# Mutating a minibinder against odorant-binding protein 19

The target, odorant-binding protein 19 from Mirini: MYTFNTFFVLTVASYVIAAPPADVPAECLVPKGKEEEVSKCCKLDAISTKEVAAAKECMKLVKDKDAESKGLLPKPEGFDCFDDCVMTKMGFMGADKKIDAAKVNAGAKTSYTGDWAEPGAKMVAKCLAQVSAMKEKEECASGADIYETCIFRESYMNCPEKSWTNSDACKANKERLTKCPKALPYLEKLDLS

The starting binder, 63 residues long: SKEEEFYKYLQLLRQIIPVLKDTRKKLKDSIESGDEESTIKNIEFIEKLEKMRKMVREEMEAL

Predicted complex (target, then binder):
Amino acid sequence: MYTFNTFFVLTVASYVIAAPPADVPAECLVPKGKEEEVSKCCKLDAISTKEVAAAKECMKLVKDKDAESKGLLPKPEGFDCFDDCVMTKMGFMGADKKIDAAKVNAGAKTSYTGDWAEPGAKMVAKCLAQVSAMKEKEECASGADIYETCIFRESYMNCPEKSWTNSDACKANKERLTKCPKALPYLEKLDLS
Amino acid sequence: SKEEEFYKYLQLLRQIIPVLKDTRKKLKDSIESGDEESTIKNIEFIEKLEKMRKMVREEMEAL
């Protein structure tokens, strides 16, 4: 049974809309009222049950310290490394705690099949290259969060035609993402900085 | 399905984490530069993001 909690979705959208908006050019925002529609443009072809299981386990292992996040320098431990945990459980990390490109590419061949095979290979290659270009001095130095964010954006941009709803709003959203390289497919107010 | 809903929330969580990291860097910079207005706005934004992250996590745990 498909269950979106409509009340929760509206609350989440309101909270995001209330975020500081001053730093994002107007052309980089999802048009008001279009967030729900643009989130559905690319129909999910396959959901990795292994990734879902890894994410569930990582949520249990990574403590949520929301009450400790208030103040001048709030720093909730654990969740900043969430994607490092996920990629570790997926078998994508090397002994040096860096992303292992060979393991990621091997996994991609299993995960991206049919109409997704070619786009999957392209986006994986692009996102691995983006991680290689990043500094390693950040907390959770692997770049796993950067990789997963890149995959989110690229999977939307490279969505196979059969999975894509080519409405005016969806076309406009791809144009927005092209013009705005740091924008994400939806909830764009979260990337105001 | 529950898995589709979980995956949607997982993607939301992945949006929030990088923004939190970036905003923490901006907070550090605004404190070091003495920019009180930016410091206050960055603290408020972090609080909103942490609340959002907690709500998303709770929804994912229920699925």

The site combines nonpolar target residues, including I47, M59, F79, F82 and F152, with acidic ones such as D80, D83 and E148 and basic ones such as K63 and K75. The binder meets it with two helices. All structures here are predicted, and each binding outcome is computed from them rather than measured.

Each mutant is built on, and compared with, the best design so far, called the working design. Residues belong to the binder unless marked as the target's.

## R24L/F45Y

Problem: What does R24L in helix 1 do together with F45Y in helix 2?

Solution: Computed binding goes up. R24 touches target P76 and forms a salt bridge with target D80, whereas L24 lies against target P74 and P76, nonpolar rings that suit leucine. The binder shifts, and K21 switches its salt bridge from target D145 to D80. The ring at 45 leaves target A19 and P20 and, now bearing a hydroxyl, hydrogen-bonds to the target backbone at L190, D191 and L192. Either mutation could be responsible, and both enter the working design.

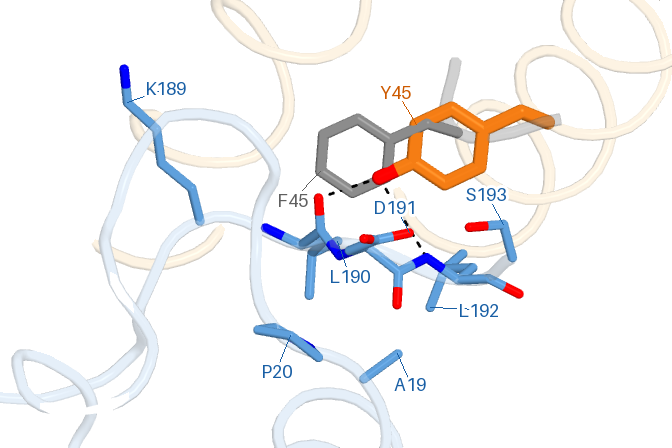
F45Y, with the old side chain gray, the new one orange and target residues, including A19, P20 and L190 to L192, blue. Here and below, any dashes link polar atoms that lie close in one sampled model; the text counts only contacts that most of the models share.

## K8L/L10K/Q15H

Problem: How does helix 1 take K8L/L10K/Q15H?

Solution: The set is predicted to be very harmful and is dropped. In the working design, K8 grazes the target, L10 rests on target A55 and F82, and Q15 hydrogen-bonds to the backbone of target Y186. The mutant cannot be placed reliably. Burying a charge at the nonpolar position 10 is a plausible cause, though it is not tested alone.

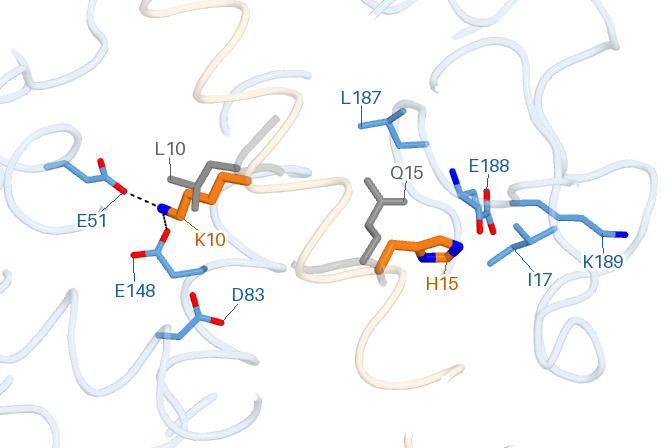
Q15H and L10K, with target residues including E51, D83, E148 and L187.

## K26E

Problem: Does reversing a charge in helix 1 with K26E matter?

Solution: It is predicted to be harmless. K26 only brushes target A22, and E26 has no lasting partner, so charge probably counts for little here. The working design keeps K26.

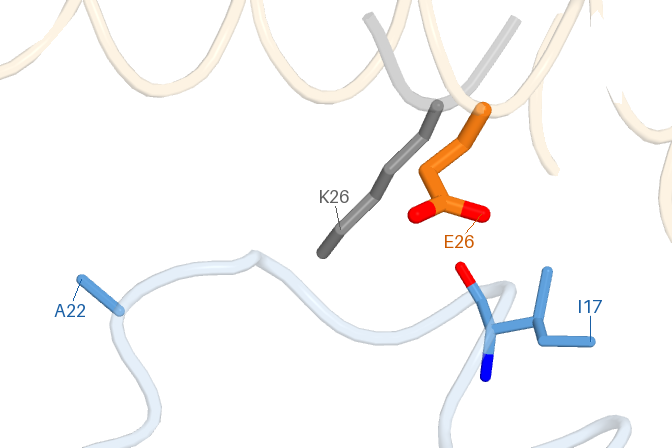
K26E beside target I17 and A22.

## K26F/R53Q/R57M

Problem: What happens when K26F/R53Q/R57M removes positive charge from both helices?

Solution: These mutations are expected to help, and all are carried forward. R53 and R57 give up salt bridges to target D66. M57 keeps the packing against target M59, V62 and K63, a good use of a flexible nonpolar chain, while Q53 and F26 merely skim the target. As the binder resettles, Y7 reaches target F152 and K8 reaches target S39 and Y186, so the benefit may be indirect.

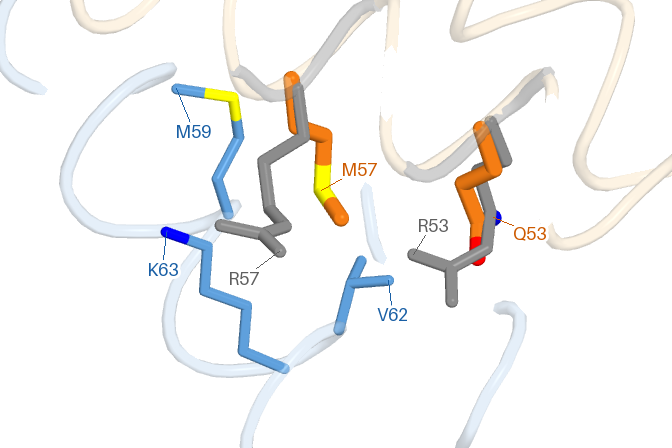
R57M and R53Q near target M59, V62 and K63, with the old binder laid onto the new pose.

## T23F/M57E/E61Q

Problem: How does T23F in helix 1 fare with M57E/E61Q in helix 2?

Solution: Computed binding goes down sharply, and the mutant is discarded. No dependable complex emerges, so only the old contacts offer clues. T23 hardly meets the target, but M57E puts a charge against target M59 and V62, and E61Q removes the charge that pairs with target K63. Either could hurt, as could the bulk of F23.

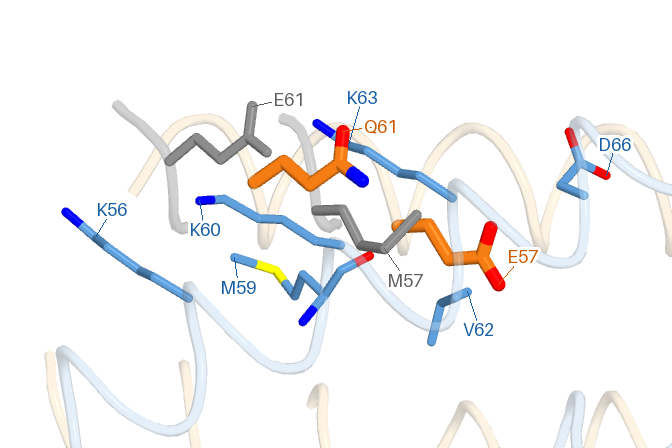
M57E and E61Q laid onto the earlier pose, near target M59, V62, K63 and D66.

## P18A

Problem: What follows from P18A, within helix 1?

Solution: It is predicted to be helpful and joins the working design. Neither residue holds a contact with the target, but the binder moves and L12 gains packing on target L187. Proline interrupts helical hydrogen bonding, so alanine may let the helix present its other side chains better.

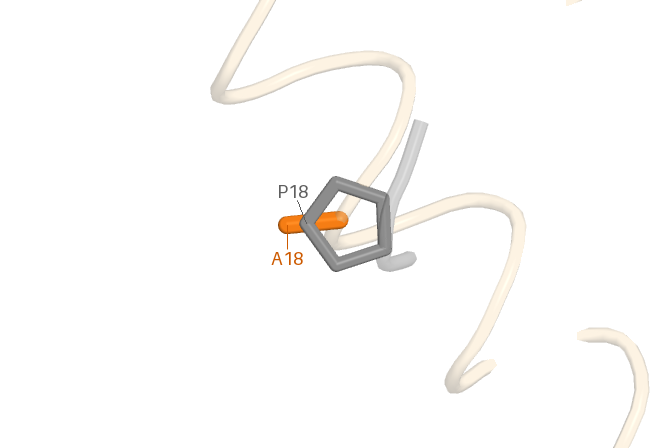
P18A, with no target residue close enough to draw.

## Y9L/Q15A

Problem: What is the effect of Y9L/Q15A, which shortens side chains in helix 1?

Solution: Computed binding holds about level, and the pair is not adopted. Y9 packs against target F4 and hydrogen-bonds to its backbone, while L9 finds target L190 instead. A15 keeps only a trace of the contact Q15 makes with target L184. Neither original side chain appears essential.

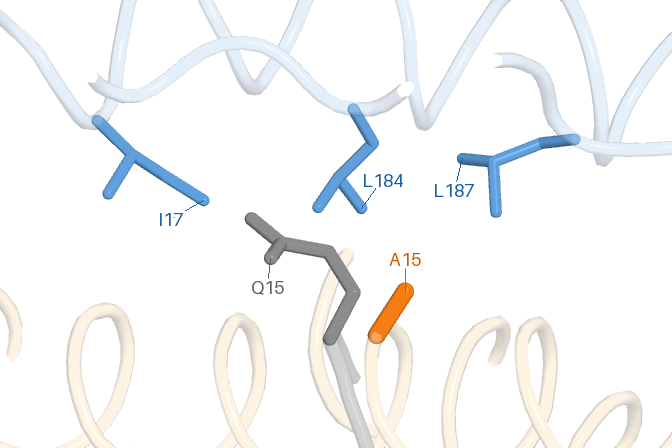
Q15A with target I17, L184 and L187.

## T23Q/M57F/E59V

Problem: Does T23Q in helix 1, with M57F/E59V in helix 2, help or hurt?

Solution: It is expected to hurt and is left behind. Q23 gains a contact with target P20, V59 loses a faint one with target F4, and F57 meets the same target residues as M57. A rigid ring may fit there less well, since the binder shifts and L13 loses target M59, but the cause is not isolated.

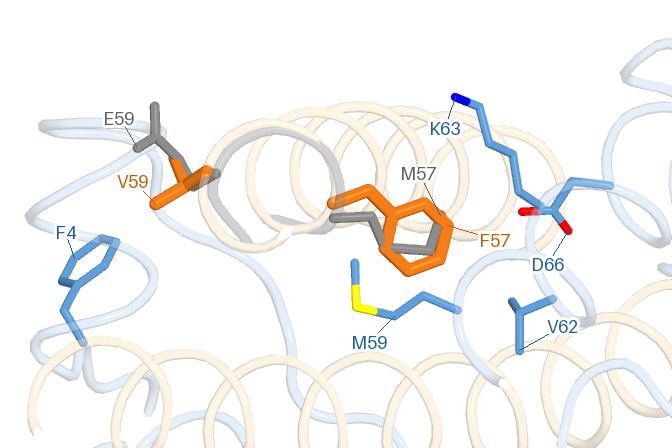
M57F and E59V with target F4, M59, V62, K63 and D66.

## Y7F

Problem: What happens when Y7F removes a hydroxyl from helix 1?

Solution: The mutation is predicted to be harmless. Both rings lie against target L44 and F152, and F7 also reaches target I47. The ring, rather than the hydroxyl, seems to serve this nonpolar patch. Y7 stays.

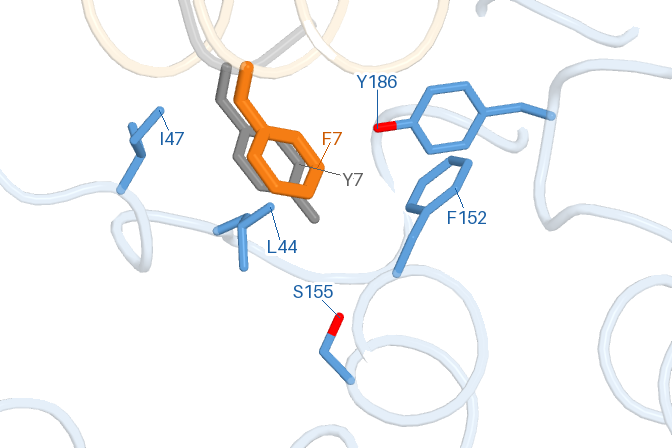
Y7F among target L44, I47, F152, S155 and Y186.

## L20M/K25N

Problem: How does L20M/K25N, further along helix 1, perform?

Solution: Computed binding goes down, so neither mutation is kept. M20 retains leucine's contact with target F79 and adds target P74, but the shorter, neutral N25 loses the salt bridge to target E138. K21 loses its bridge to that residue too. Weaker charge pairing is one possible cause, and an altered fit around M20 is another.

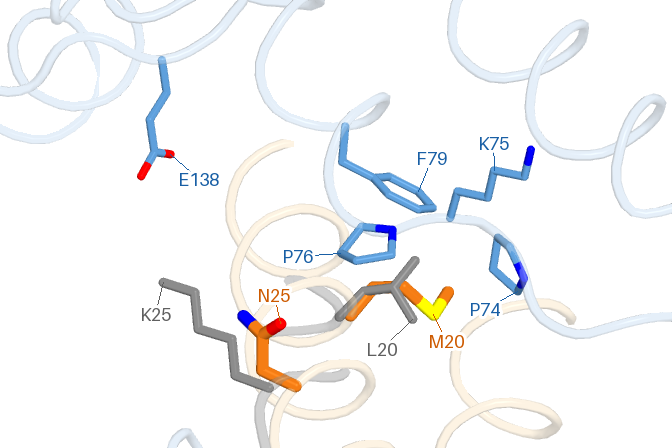
L20M and K25N with target P74, K75, P76, F79 and E138.

## R14I

Problem: What does R14I do in the middle of helix 1?

Solution: It is expected to hurt badly and is rejected. R14 forms salt bridges with target D83 and E148, whereas I14 scarcely reaches target D83 and T149. A short nonpolar chain probably leaves this acidic patch without a partner, and contacts gained elsewhere do not compensate.

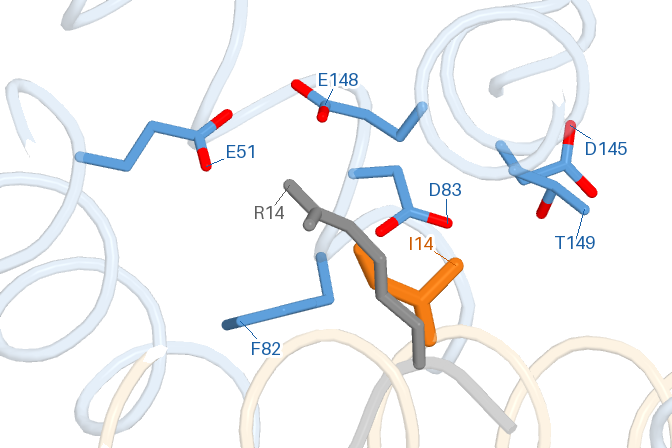
R14I with target residues including D83, E148 and T149.

## F6L/K48V/M55L

Problem: What comes of F6L in helix 1 plus K48V/M55L in helix 2?

Solution: Computed binding is about unchanged, and the working design stands. F6 spans target I47, V52, A55 and K56, of which the smaller L6 keeps only V52. Position 48 loses a glancing contact with target L192, and 55 leaves target Y2. New packing by L10 and a salt bridge from K54 to target D66 may offset these losses.

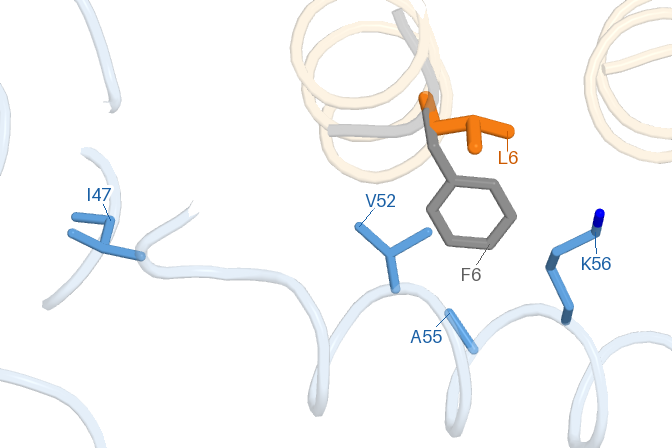
F6L with target I47, V52, A55 and K56.

## Q11F/F26M

Problem: How does helix 1 respond to Q11F/F26M?

Solution: The pair is predicted to be harmful and is set aside. F11 touches target F152 just as Q11 does, while M26 loses the ring's packing on target P20 and P21. Y7 moves off target L44 and F152 toward target S48 and E51, perhaps crowded out by F11.

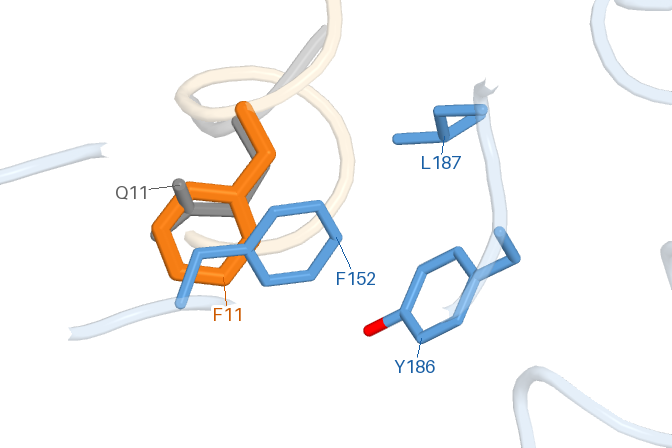
Q11F with target F152, Y186 and L187.

## Q11F/E59F

Problem: What if Q11F comes with E59F in helix 2 instead?

Solution: Computed binding again goes down, and nothing is kept. F11 contacts target F152 and Y186, and position 59 trades a light touch on target F4 for packing on target L190. Y7 once more loses target L44 and F152. The repetition casts suspicion on Q11F, although it is never tested alone.

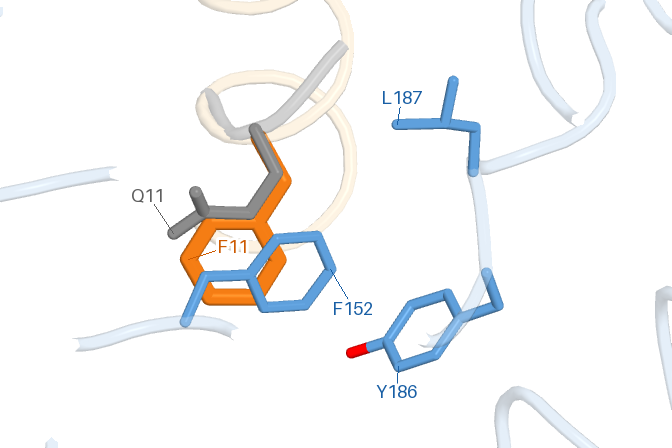
Q11F in this mutant, with target F152, Y186 and L187.

## E3D/I16V

Problem: Does trimming helix 1 side chains with E3D/I16V make a difference?

Solution: The pair is predicted to be harmless but is not taken up. D3 keeps target I47 and loses target A46, while position 16 has no stable contact either way. K21 and K25 lose their salt bridges to target E138, which suggests that this loss alone does not explain L20M/K25N.

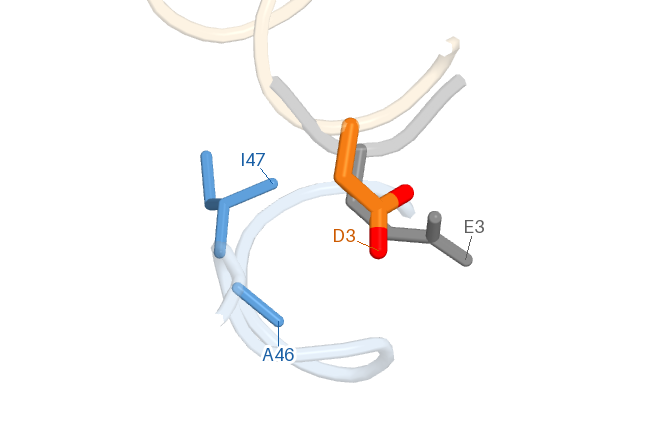
E3D beside target A46 and I47.

## Y9L/F26K/Y45F

Problem: What results when Y9L accompanies F26K/Y45F, which restores a starting residue in each helix?

Solution: Computed binding barely moves, and the working design is retained. L9 loses target F4, K26 loses target P20 and P21, and the ring at 45 moves to target L192 from target A19 and P20, where Y45 now sits. The contacts do not explain why these losses cost so little.

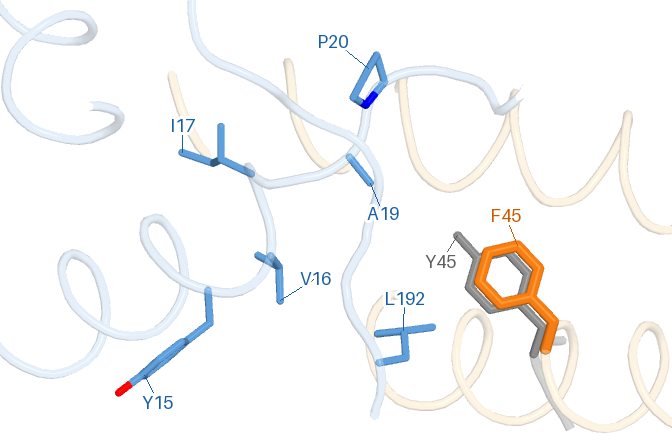
Y45F with target residues including A19, P20 and L192.

## The final design and what the target wants

The best design carries P18A/R24L/K26F/F45Y/R53Q/R57M, and its predicted binding is far better than that of the starting binder.

Its sequence: SKEEEFYKYLQLLRQIIAVLKDTLKFLKDSIESGDEESTIKNIEYIEKLEKMQKMVMEEMEAL

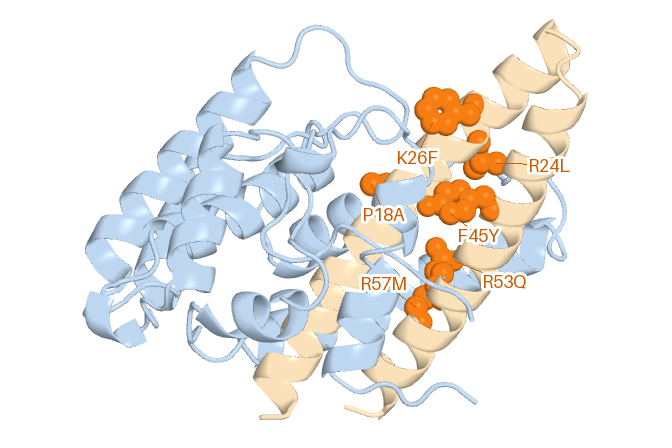
The final complex, with the target pale blue, the binder pale orange and side chains that differ from the start as orange spheres.

The predictions favor an interface carried mainly by helix 1, with alanine rather than proline at 18. The clearest requirement is a long, positive side chain at 14, facing target D83 and E148. Nonpolar packing surrounds it: an aromatic ring at 7 against target L44 and F152, L10, L13 and I17 against target F82, and L20 and L24 against target F79. On helix 2, the favored design places flexible M57 against target M59 and V62 and pairs E61 with target K63.

The models argue against a short nonpolar residue at 14. Less certainly, because the mutations come in groups, they disfavor lysine at 10, phenylalanine at 11, glutamate or phenylalanine at 57, and L20M/K25N. Positions 3, 6, 9, 16, 48 and 55 accept the smaller side chains tried with little change in predicted binding.